# Mutational trials of a nanobody against a cupin domain-containing protein

The target was a cupin domain-containing protein, a member of a family built around a small β-barrel. The site comprised a helical stretch near its C terminus, together with neighbouring strands, loops and a short helix.

Target sequence: MSDATGVHATLADFDETGLALDEAIWREAEWGEMRVGYETYLQDFDDAPLLKGLPNDRCQCPHWGYLLSGRMTVLYADHEEVVEAGEIYYMAPDHTIEIDAGTVLIEFSPKDEFRKTAEVGERNLAELEDKQRETER

Starting nanobody (VHH) sequence: EVQLVESGGGLVQPGGSLTLSCAASGFTFSPFIMAWYRQAPGKKRELVAYITSRGKIKYMKSVKGRFTISRDNAKNSVYLQMNSLRAEDTAVYYCAAIGLIWGLRYWGQGTLVTVSS

Predicted complex (target, then binder):
């Protein structure tokens, strides 16, 4: 699936999951060495619980992106940065994020580092859902 | 190491049937959406069908009623039963695992299905 030439796309060209969490929809593609994401947040979202097990329990993947609408707070060890609609951002390693409902963004990330974060997130999500089912019994 | 290994492709006559299988390893299988994609020569890869961890299923319009996707979480496997095959179903078929968060995807290497007289 690597492209030997350039590509261009609209939202309709991304693989649709349609089944992300109630909080968000993540559409993505891999172009060259980058993960390209088109992300829609339906509810407020906090990624920190999903990052447990990474160094410092924070995402080590850098991101470059653009906020089409909404608002996002990037939290570092000693400070935070707020990204508003219409802004291009660089998100350095060692962060967590809080994203407001209604936020839509486009984001580019190195694919291998992104996958490390996503794999940890999927494992943590599975563990949280298992605990929730045990409690509801 | 994450692996998705497809099998079951081959040459079949129009109107025939094939069952594709995909065996997964190297990740926690059960929460992933499992999907089949196909790519015919010179065309874009297209989604054929998916099945969620809770059993929700969707098919592309052209295969609905002819193809059936199923999964067996105990065997870390997903299947595509293809019936009433047509020449336009000729393609390389790929198994994919789609994460629920951040769009994580794993891909198989593909298995060729050829529908020809």
């Amino acid at each position: 699936m690597s492209d030997a030439t350039g590509v261009h796309a609209t939202l309709a060209d991304f693989d649709e999951t349609g089944l992300a969490l109630d909080e968000a929809i993540w559409r993505e593609a891999e172009w060259g060495e980058m993960r390209v994401g088109y992300e829609t947040y339906l509810q407020d979202f906090d990624d920190a619980p999903l990052l447990k097990g990474l160094p410092n329990d924070r995402c080590q993947c850098p991101h470059w992106g653009y906020l089409l609408s909404g608002r996002m707070t990037v939290l570092y060890a000693d400070h935070e940065e707020v990204v508003e609609a219409g802004e291009i951002y660089y998100m350095a390693p060692d962060h967590t994020i809080e994203i407001d409902a209604g936020t839509v963004l486009i984001e580019f990330s190195p694919k291998d580092e992104f996958r490390k974060t996503a794999e940890v997130g999927e494992r943590n999500l599975a563990e949280l859902e298992d605990k929730q089912r045990e409690t509801e019994r | 190491e994450v692996q998705l290994v497809e099998s079951g492709g081959g040459l079949v006559q129009p109107g025939g049937s094939l069952t594709l299988s995909c065996a997964a390893s190297g990740f926690t299988f059960s929460p992933f959406i499992m999907a089949w994609y196909r790519q015919a020569p010179g065309k874009k890869r297209e989604l054929v069908a998916y099945i969620t961890s809770r059993g929700k299923i969707k098919y592309m319009k052209s295969v609905k009623g002819r193809f059936t996707i199923s999964r067996d979480n105990a065997k870390n496997s997903v299947y595509l039963q293809m019936n009433s095959l047509r020449a336009e179903d000729t393609a390389v078929y790929y198994c994919a695992a789609i994460g629920l968060i951040w769009g994580l995807r794993y891909w198989g290497q593909g298995t060729l299905v050829t529908v020809s007289s």

Residues were numbered sequentially along each chain, without an antibody numbering scheme. Of the binder's three complementarity-determining regions (CDRs), CDR3 initially made most of the contacts, lying between target residues such as Trp26 and Phe45 and the helix bearing Ala118 and Glu122. All structures and binding outcomes described here were computational predictions, not measurements.

## Trial 1: W102P

Proline replaced binder Trp102 in CDR3. The tryptophan had occupied a pocket lined by target Trp26, Phe45, Asp47, Leu50, Leu51, Phe114, Thr117, Ala118 and Gly121, with a backbone hydrogen bond to Arg35.

The variant underperformed the starting design in silico and was discarded. It could not be placed reliably on the target. Proline probably left this largely hydrophobic pocket empty and may also have distorted the loop.

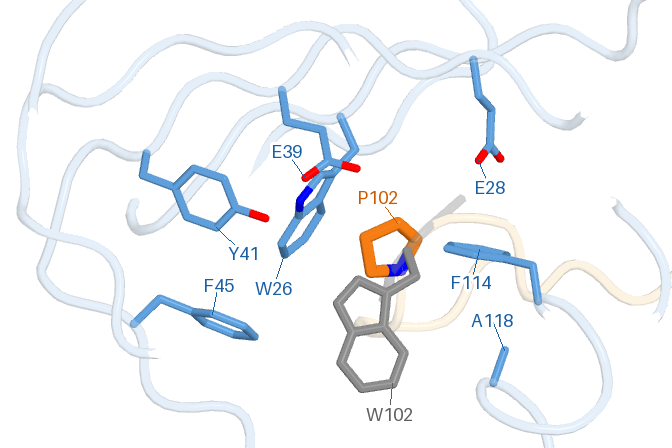
W102P, with the old side chain in gray, the new one in orange, and target residues including Trp26, Phe45 and Phe114 in blue. Here and below, any dashes link polar atoms that lie close in one sampled model; the text counts only contacts that most of the models share.

## Trial 2: G99I

Binder Gly99 in CDR3, which only grazed target Glu122, was changed to isoleucine.

In silico, the mutant underperformed the starting design and was dropped. No dependable binding mode emerged. A β-branched side chain may have crowded the loop or prevented a backbone conformation available to glycine.

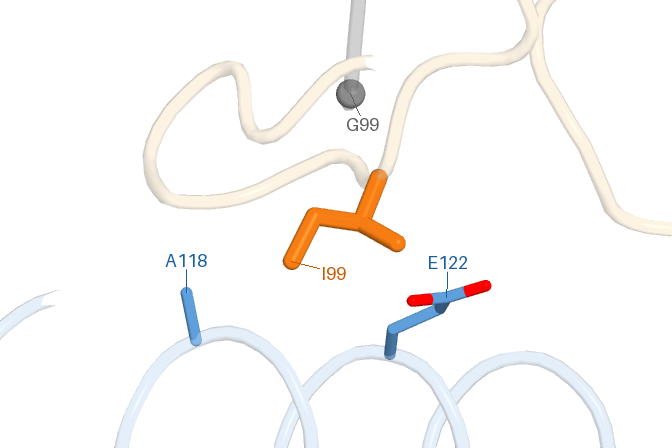
G99I beside target Ala118 and Glu122.

## Trial 3: W102F

Phenylalanine was substituted for binder Trp102, the occupant of the pocket bounded by target Trp26, Phe45 and Phe114.

The two designs performed about equally in silico, and tryptophan was retained. Phe102 kept the backbone hydrogen bond to target Arg35 and much of the packing, but no longer reached Trp26, Phe114 or Thr117. Binder Leu104 gained contact with target Glu122. A smaller hydrophobic ring apparently filled the pocket adequately.

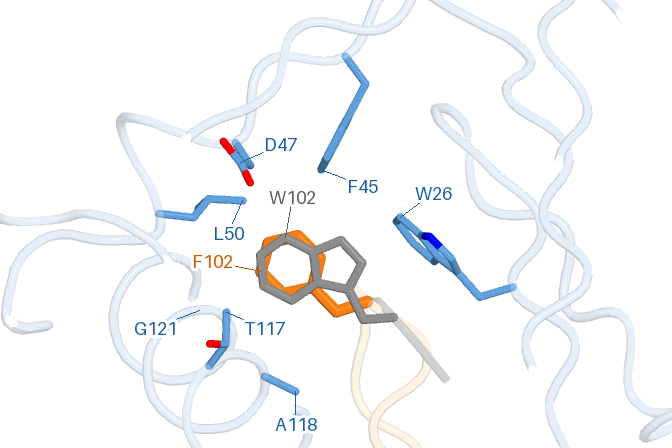
W102F among target Trp26, Phe45, Asp47, Leu50 and Ala118.

## Trial 4: I101H

Binder Ile101 in CDR3 became histidine. The isoleucine had rested against target Leu21, Trp26, Gly121 and Glu122, with a backbone hydrogen bond to Glu122.

Histidine underperformed isoleucine in silico and was not kept. The position of the binder became uncertain, perhaps because a polar ring was a poor match for these mostly nonpolar surroundings.

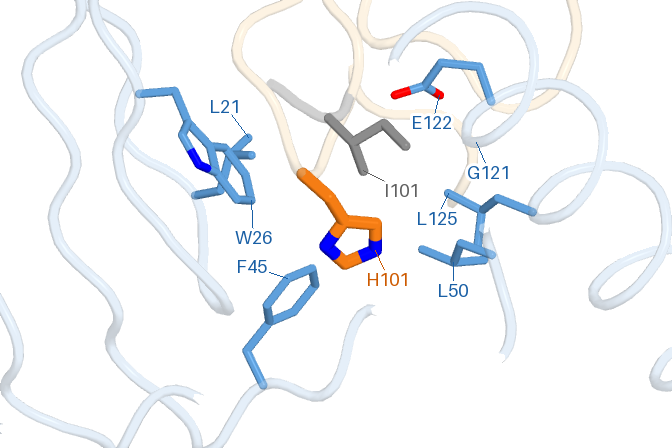
I101H with target Leu21, Trp26, Gly121 and Glu122.

## Trial 5: L100I/I101F/L104V

Three CDR3 residues were mutated together. Binder Leu100 had touched target Leu125, Ile101 had lain against target Leu21 and Trp26, and both had formed backbone hydrogen bonds to Glu122. Binder Leu104 had covered target Arg115, Ala118 and Glu119.

The combination underperformed in silico, leaving the starting design in place. No well-defined complex was predicted. All three positions stayed hydrophobic, which suggested a problem of shape, although no single mutation could be blamed.

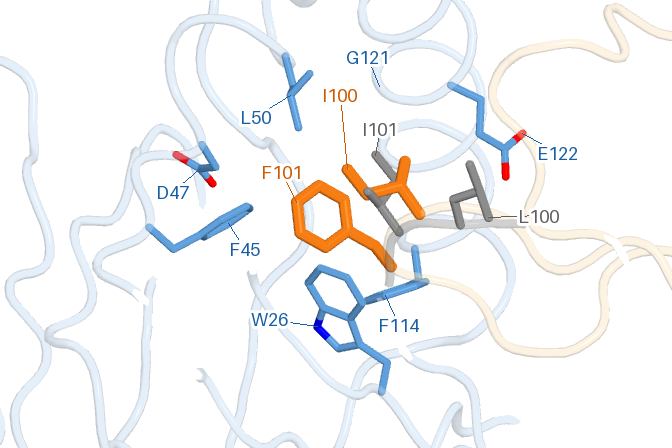
I101F and L100I near target Trp26, Phe45, Leu50 and Glu122.

## Trial 6: F32M/G99I/I101L

These mutations altered binder residues around target Glu122. Phe32 in CDR1 had leaned on it, Gly99 had brushed it, and Ile101 had engaged it through both packing and a backbone hydrogen bond.

Relative to the starting design, the variant underperformed in silico and was set aside. Its orientation on the target was unresolved. G99I had been unfavorable alone and might have sufficed to explain the result, so little could be inferred about the other mutations.

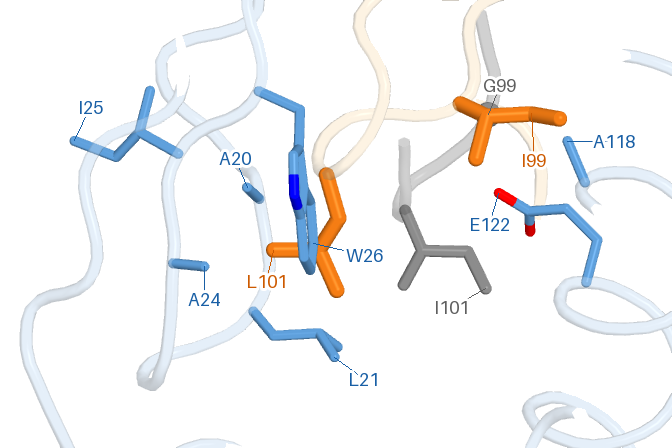
I101L and G99I overlaid on the earlier design's pose, with target Leu21, Trp26, Ala118 and Glu122.

## Trial 7: K56G/G99N/Y106R

Among the binder residues replaced here, Lys56 in CDR2 had no persistent partner and Gly99 lay at the edge of target Glu122. Binder Tyr106 in CDR3 had packed against target Glu119 and hydrogen-bonded to it.

This set underperformed the starting design in silico and was rejected. No contacts could be assigned with confidence, even though arginine could in principle have paired with Glu119. Loss of either the glycine or the tyrosine ring was a plausible cause.

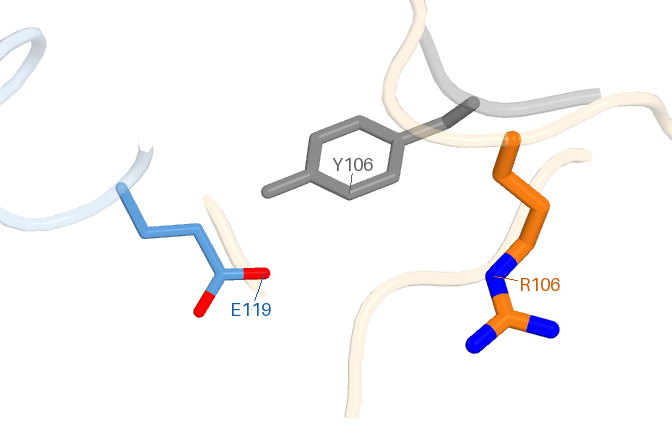
Y106R overlaid on the earlier design's pose, beside target Glu119.

## Trial 8: L104E

Glutamate took the place of binder Leu104, which had lain across target Arg115, Ala118 and Glu119.

The charged variant underperformed the starting design in silico and was abandoned. It had no reliable docking geometry. The mutation likely gave up nonpolar packing while bringing a negative charge close to target Glu119 and Glu122.

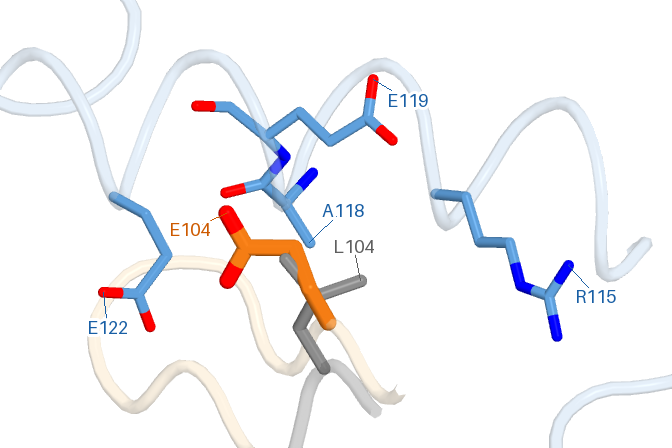
L104E overlaid on the earlier design's pose, with target Arg115, Ala118, Glu119 and Glu122.

## Trial 9: I101F

Binder Ile101, which sat between target Leu21, Trp26, Gly121 and Glu122, was changed to phenylalanine on its own.

The single mutant underperformed in silico, and the starting design remained the best design so far. The modelled complex was too uncertain to interpret. Together with I101H, this suggested that the position accommodated rings poorly, whether polar or hydrophobic.

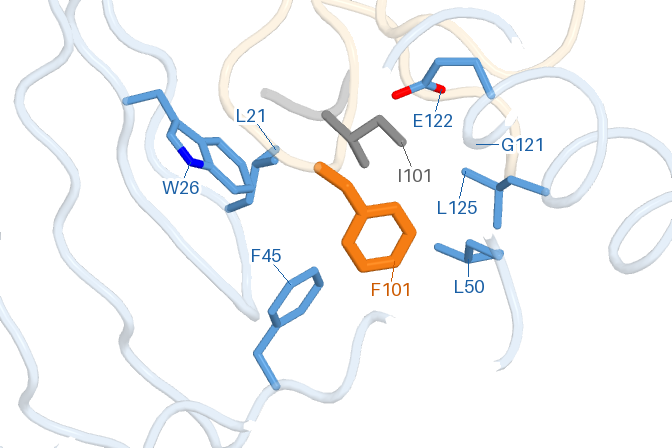
I101F among target Leu21, Trp26, Leu50, Glu122 and Leu125.

## Trial 10: L100R

Arginine was introduced in place of binder Leu100, which had contacted target Leu125 and made a backbone hydrogen bond to Glu122.

L100R outperformed the starting design in silico and became the best design so far. Arg100 preserved both interactions and added a salt bridge to target Glu129. Its aliphatic stem apparently stood in for leucine while its charged tip reached an acidic part of the helix.

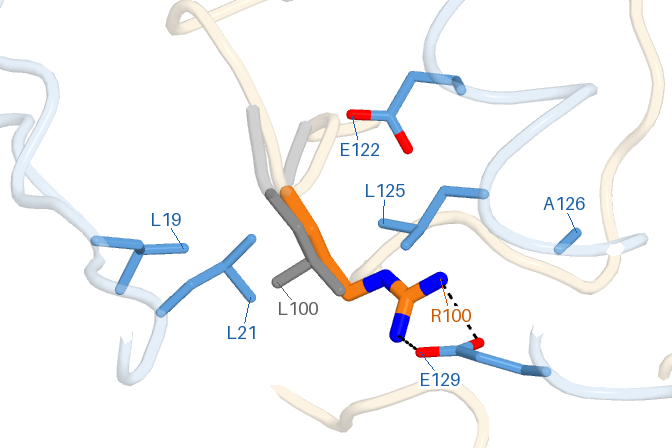
L100R with target Glu122, Leu125, Ala126 and Glu129.

## Trial 11: S53R

In the L100R background, binder Ser53 in CDR2, which had made no consistent contact with the target, was mutated to arginine.

The resulting design outperformed its parent in silico and was carried forward. Arg53 formed salt bridges with target Glu129 and Asp130, packed against Ala126 and hydrogen-bonded to its backbone. Binder Arg54 gained a salt bridge to target Asp130 and contact with Arg133, and binder Pro31 met target Glu122, although binder Arg105 lost its salt bridge to target Glu28. The long cationic side chain probably anchored CDR2 to an acidic patch beyond the reach of serine.

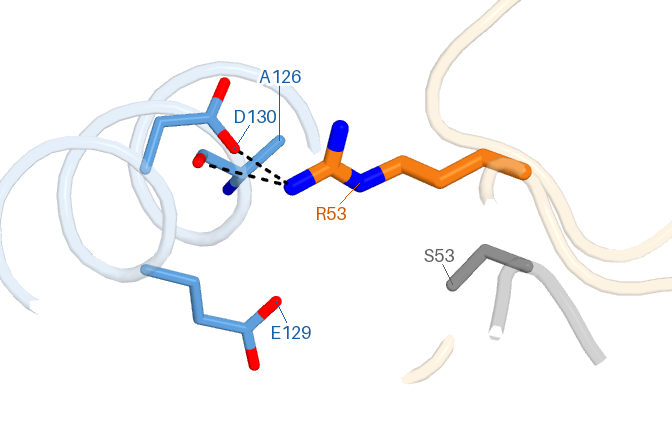
S53R alongside target Ala126, Glu129 and Asp130.

## Trial 12: L104Y

Binder Leu104, still resting on target Arg115, Ala118 and Glu119, was exchanged for tyrosine.

By a wide margin, the variant underperformed the best design so far in silico, and leucine was retained. Tyr104 touched target Phe114, Arg115 and Ala118 but left Glu119. Binder Arg100 gained contact with target Leu21, while binder Arg53 lost its hydrogen bond to the target Ala126 backbone. The bulky ring may have shifted the binder along the helix, though these modest changes did not fully explain so large a decline.

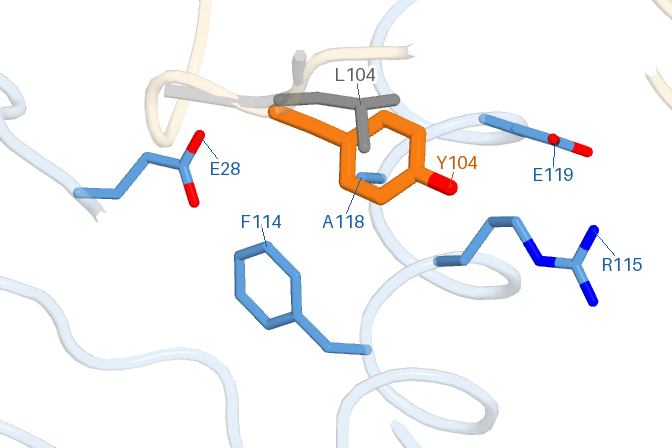
L104Y near target Phe114, Arg115, Ala118 and Glu119.

## Trial 13: I33F/Y50M/I101L

This trial changed one residue in each CDR. Binder Ile33 and Tyr50 had both touched target Leu19. Binder Ile101 at this stage contacted target Leu21, Trp26, Leu50, Gly121 and Glu122.

The triple mutant outperformed the S53R/L100R design in silico, and all three mutations were carried forward. Phe33 maintained packing with target Leu19, which Met50 scarcely reached. Leu101 traded target Leu21 for Leu125 and kept the backbone hydrogen bond to Glu122. Binder Pro31 gained target Arg123, whereas binder Trp102 lost target Leu50 and Thr117. The hydrophobic surfaces may have fitted better overall, but the individual contributions could not be separated.

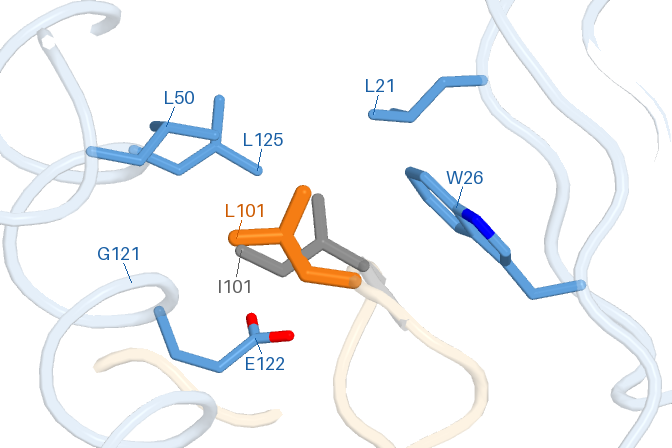
I101L among target Leu21, Trp26, Leu50, Glu122 and Leu125.

## Trial 14: P31L/F33M/L104I

Two CDR1 mutations were combined with one in CDR3. Binder Pro31 had contacted target Glu122 and Arg123, Phe33 had covered target Leu19, and Leu104 had lain on target Ala118 and Glu119.

In silico, this design greatly underperformed the best design so far and was discarded. It could not be positioned with any certainty. A more flexible CDR1, loss of the aromatic ring or β-branching at position 104 might each have contributed.

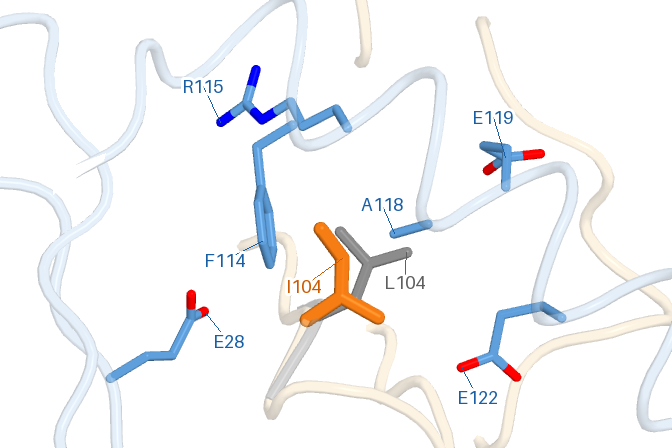
L104I with target Phe114, Arg115, Ala118 and Glu119.

## Trial 15: R53K

Lysine replaced binder Arg53, which had paired with target Glu129 and Asp130 and engaged Ala126 through packing and a hydrogen bond to its backbone.

Despite conserving the charge, the mutant substantially underperformed the best design so far in silico and was not adopted. Lys53 retained only the Glu129 salt bridge. Binder Pro31 lost target Glu122 and Arg123, and binder Tyr106 lost target Arg115, although binder Trp102 regained target Thr117. The broad guanidinium group of arginine seemed able to link several partners in a way that lysine's amine could not.

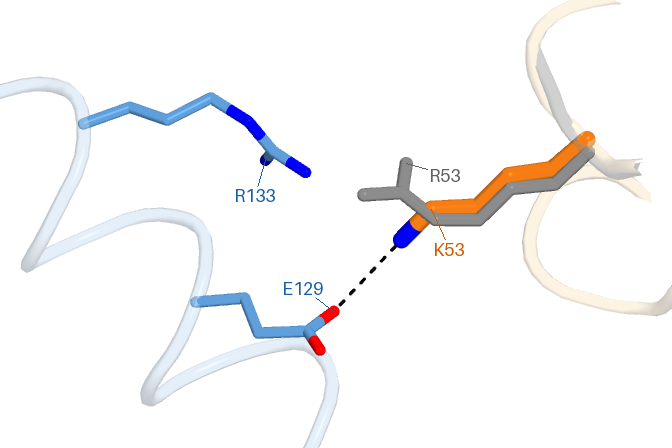
R53K, with the old binder overlaid on the new pose, near target Glu129 and Arg133.

## Trial 16: R53E/R54W/L101V

Both CDR2 arginines were mutated along with binder Leu101. Arg53 had engaged target Ala126, Glu129 and Asp130, and Arg54 had paired with Asp130 while lying against the like-charged target Arg133. Leu101 had touched target Trp26, Leu50, Gly121, Glu122 and Leu125.

The variant underperformed heavily in silico, so the best design so far was unchanged. Neither Glu53 nor Trp54 held a lasting contact, and Val101 fell short of target Trp26 and Leu50. Binder Pro31 lost target Glu122 and Arg123, while binder Trp102 gained target Leu50, Leu51 and Thr117. Charge reversal facing the acidic patch was a likely contributor, but its effect was not isolated.

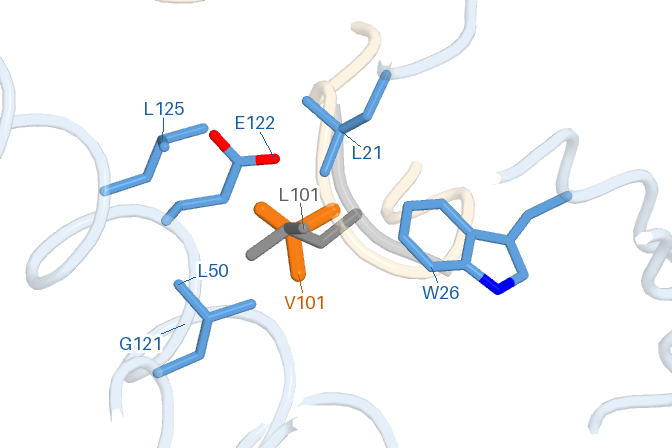
L101V beside target Trp26, Leu50, Gly121, Glu122 and Leu125.

## Trial 17: W102H

Binder Trp102 was converted to histidine. In this background, it had packed against target Trp26, Phe45, Phe114 and Ala118, with a backbone hydrogen bond to Arg35.

Histidine underperformed tryptophan by a large margin in silico and was rejected. His102 kept the hydrogen bond and the contacts with Trp26 and Phe114, but lost Phe45 and Ala118. Binder Tyr106 also parted from target Arg115. Since phenylalanine had been tolerated in the starting design, polarity probably mattered in addition to ring size.

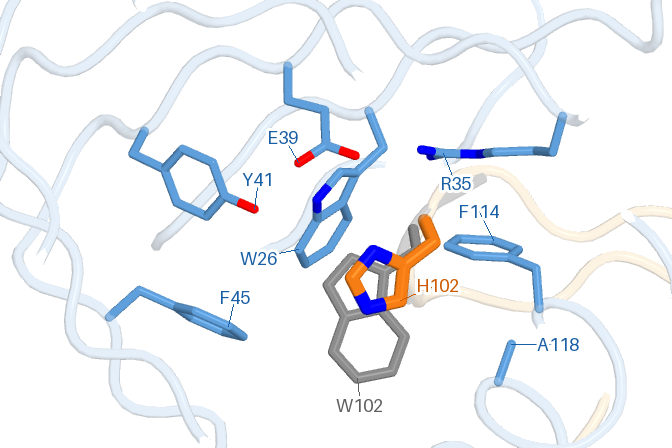
W102H among target Trp26, Arg35, Phe45, Phe114 and Ala118.

## Final design and interface preferences

The best design overall came from trial 13 and carried I33F/Y50M/S53R/L100R/I101L. It far outperformed the starting design in silico, and its interface was predicted with confidence.

Final nanobody sequence: EVQLVESGGGLVQPGGSLTLSCAASGFTFSPFFMAWYRQAPGKKRELVAMITRRGKIKYMKSVKGRFTISRDNAKNSVYLQMNSLRAEDTAVYYCAAIGRLWGLRYWGQGTLVTVSS

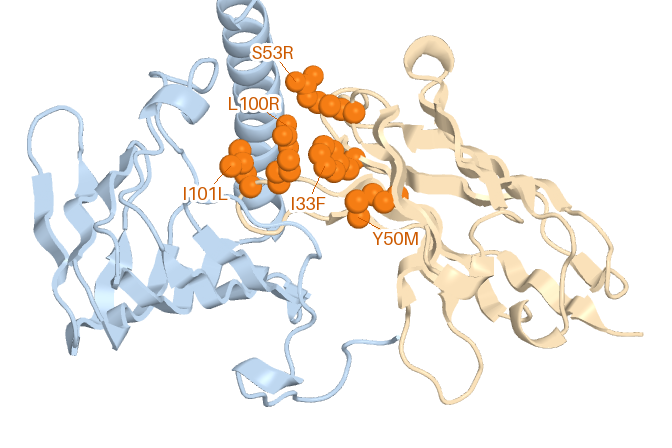
The whole final complex, with the target in pale blue, the binder in pale orange and the side chains that differ from the start as orange spheres.

The predictions favored a hydrophobic CDR3 core flanked by arginines. Binder position 102 called for a large, nonpolar aromatic ring in the pocket around target Trp26, Phe45 and Phe114: tryptophan or, in the starting background, phenylalanine. Position 101 suited isoleucine or leucine, and position 104 suited leucine against target Ala118 and Glu119. Arginines at binder positions 100 and 53, facing the acidic patch of target Glu129 and Asp130, each improved predicted binding as a single mutation. Supporting contacts in the final model came from binder Pro31 and Phe32 on target Glu122, Phe33 on target Leu19, Arg54 on target Asp130, Arg105 on target Glu28 and Tyr106 on target Glu119.

The predictions disfavored proline or histidine at binder position 102, histidine or phenylalanine at 101, glutamate or tyrosine at 104, and isoleucine in place of Gly99. At position 53, even lysine was a poor substitute, suggesting that this surface favored the shape and hydrogen bonding of arginine as well as its charge.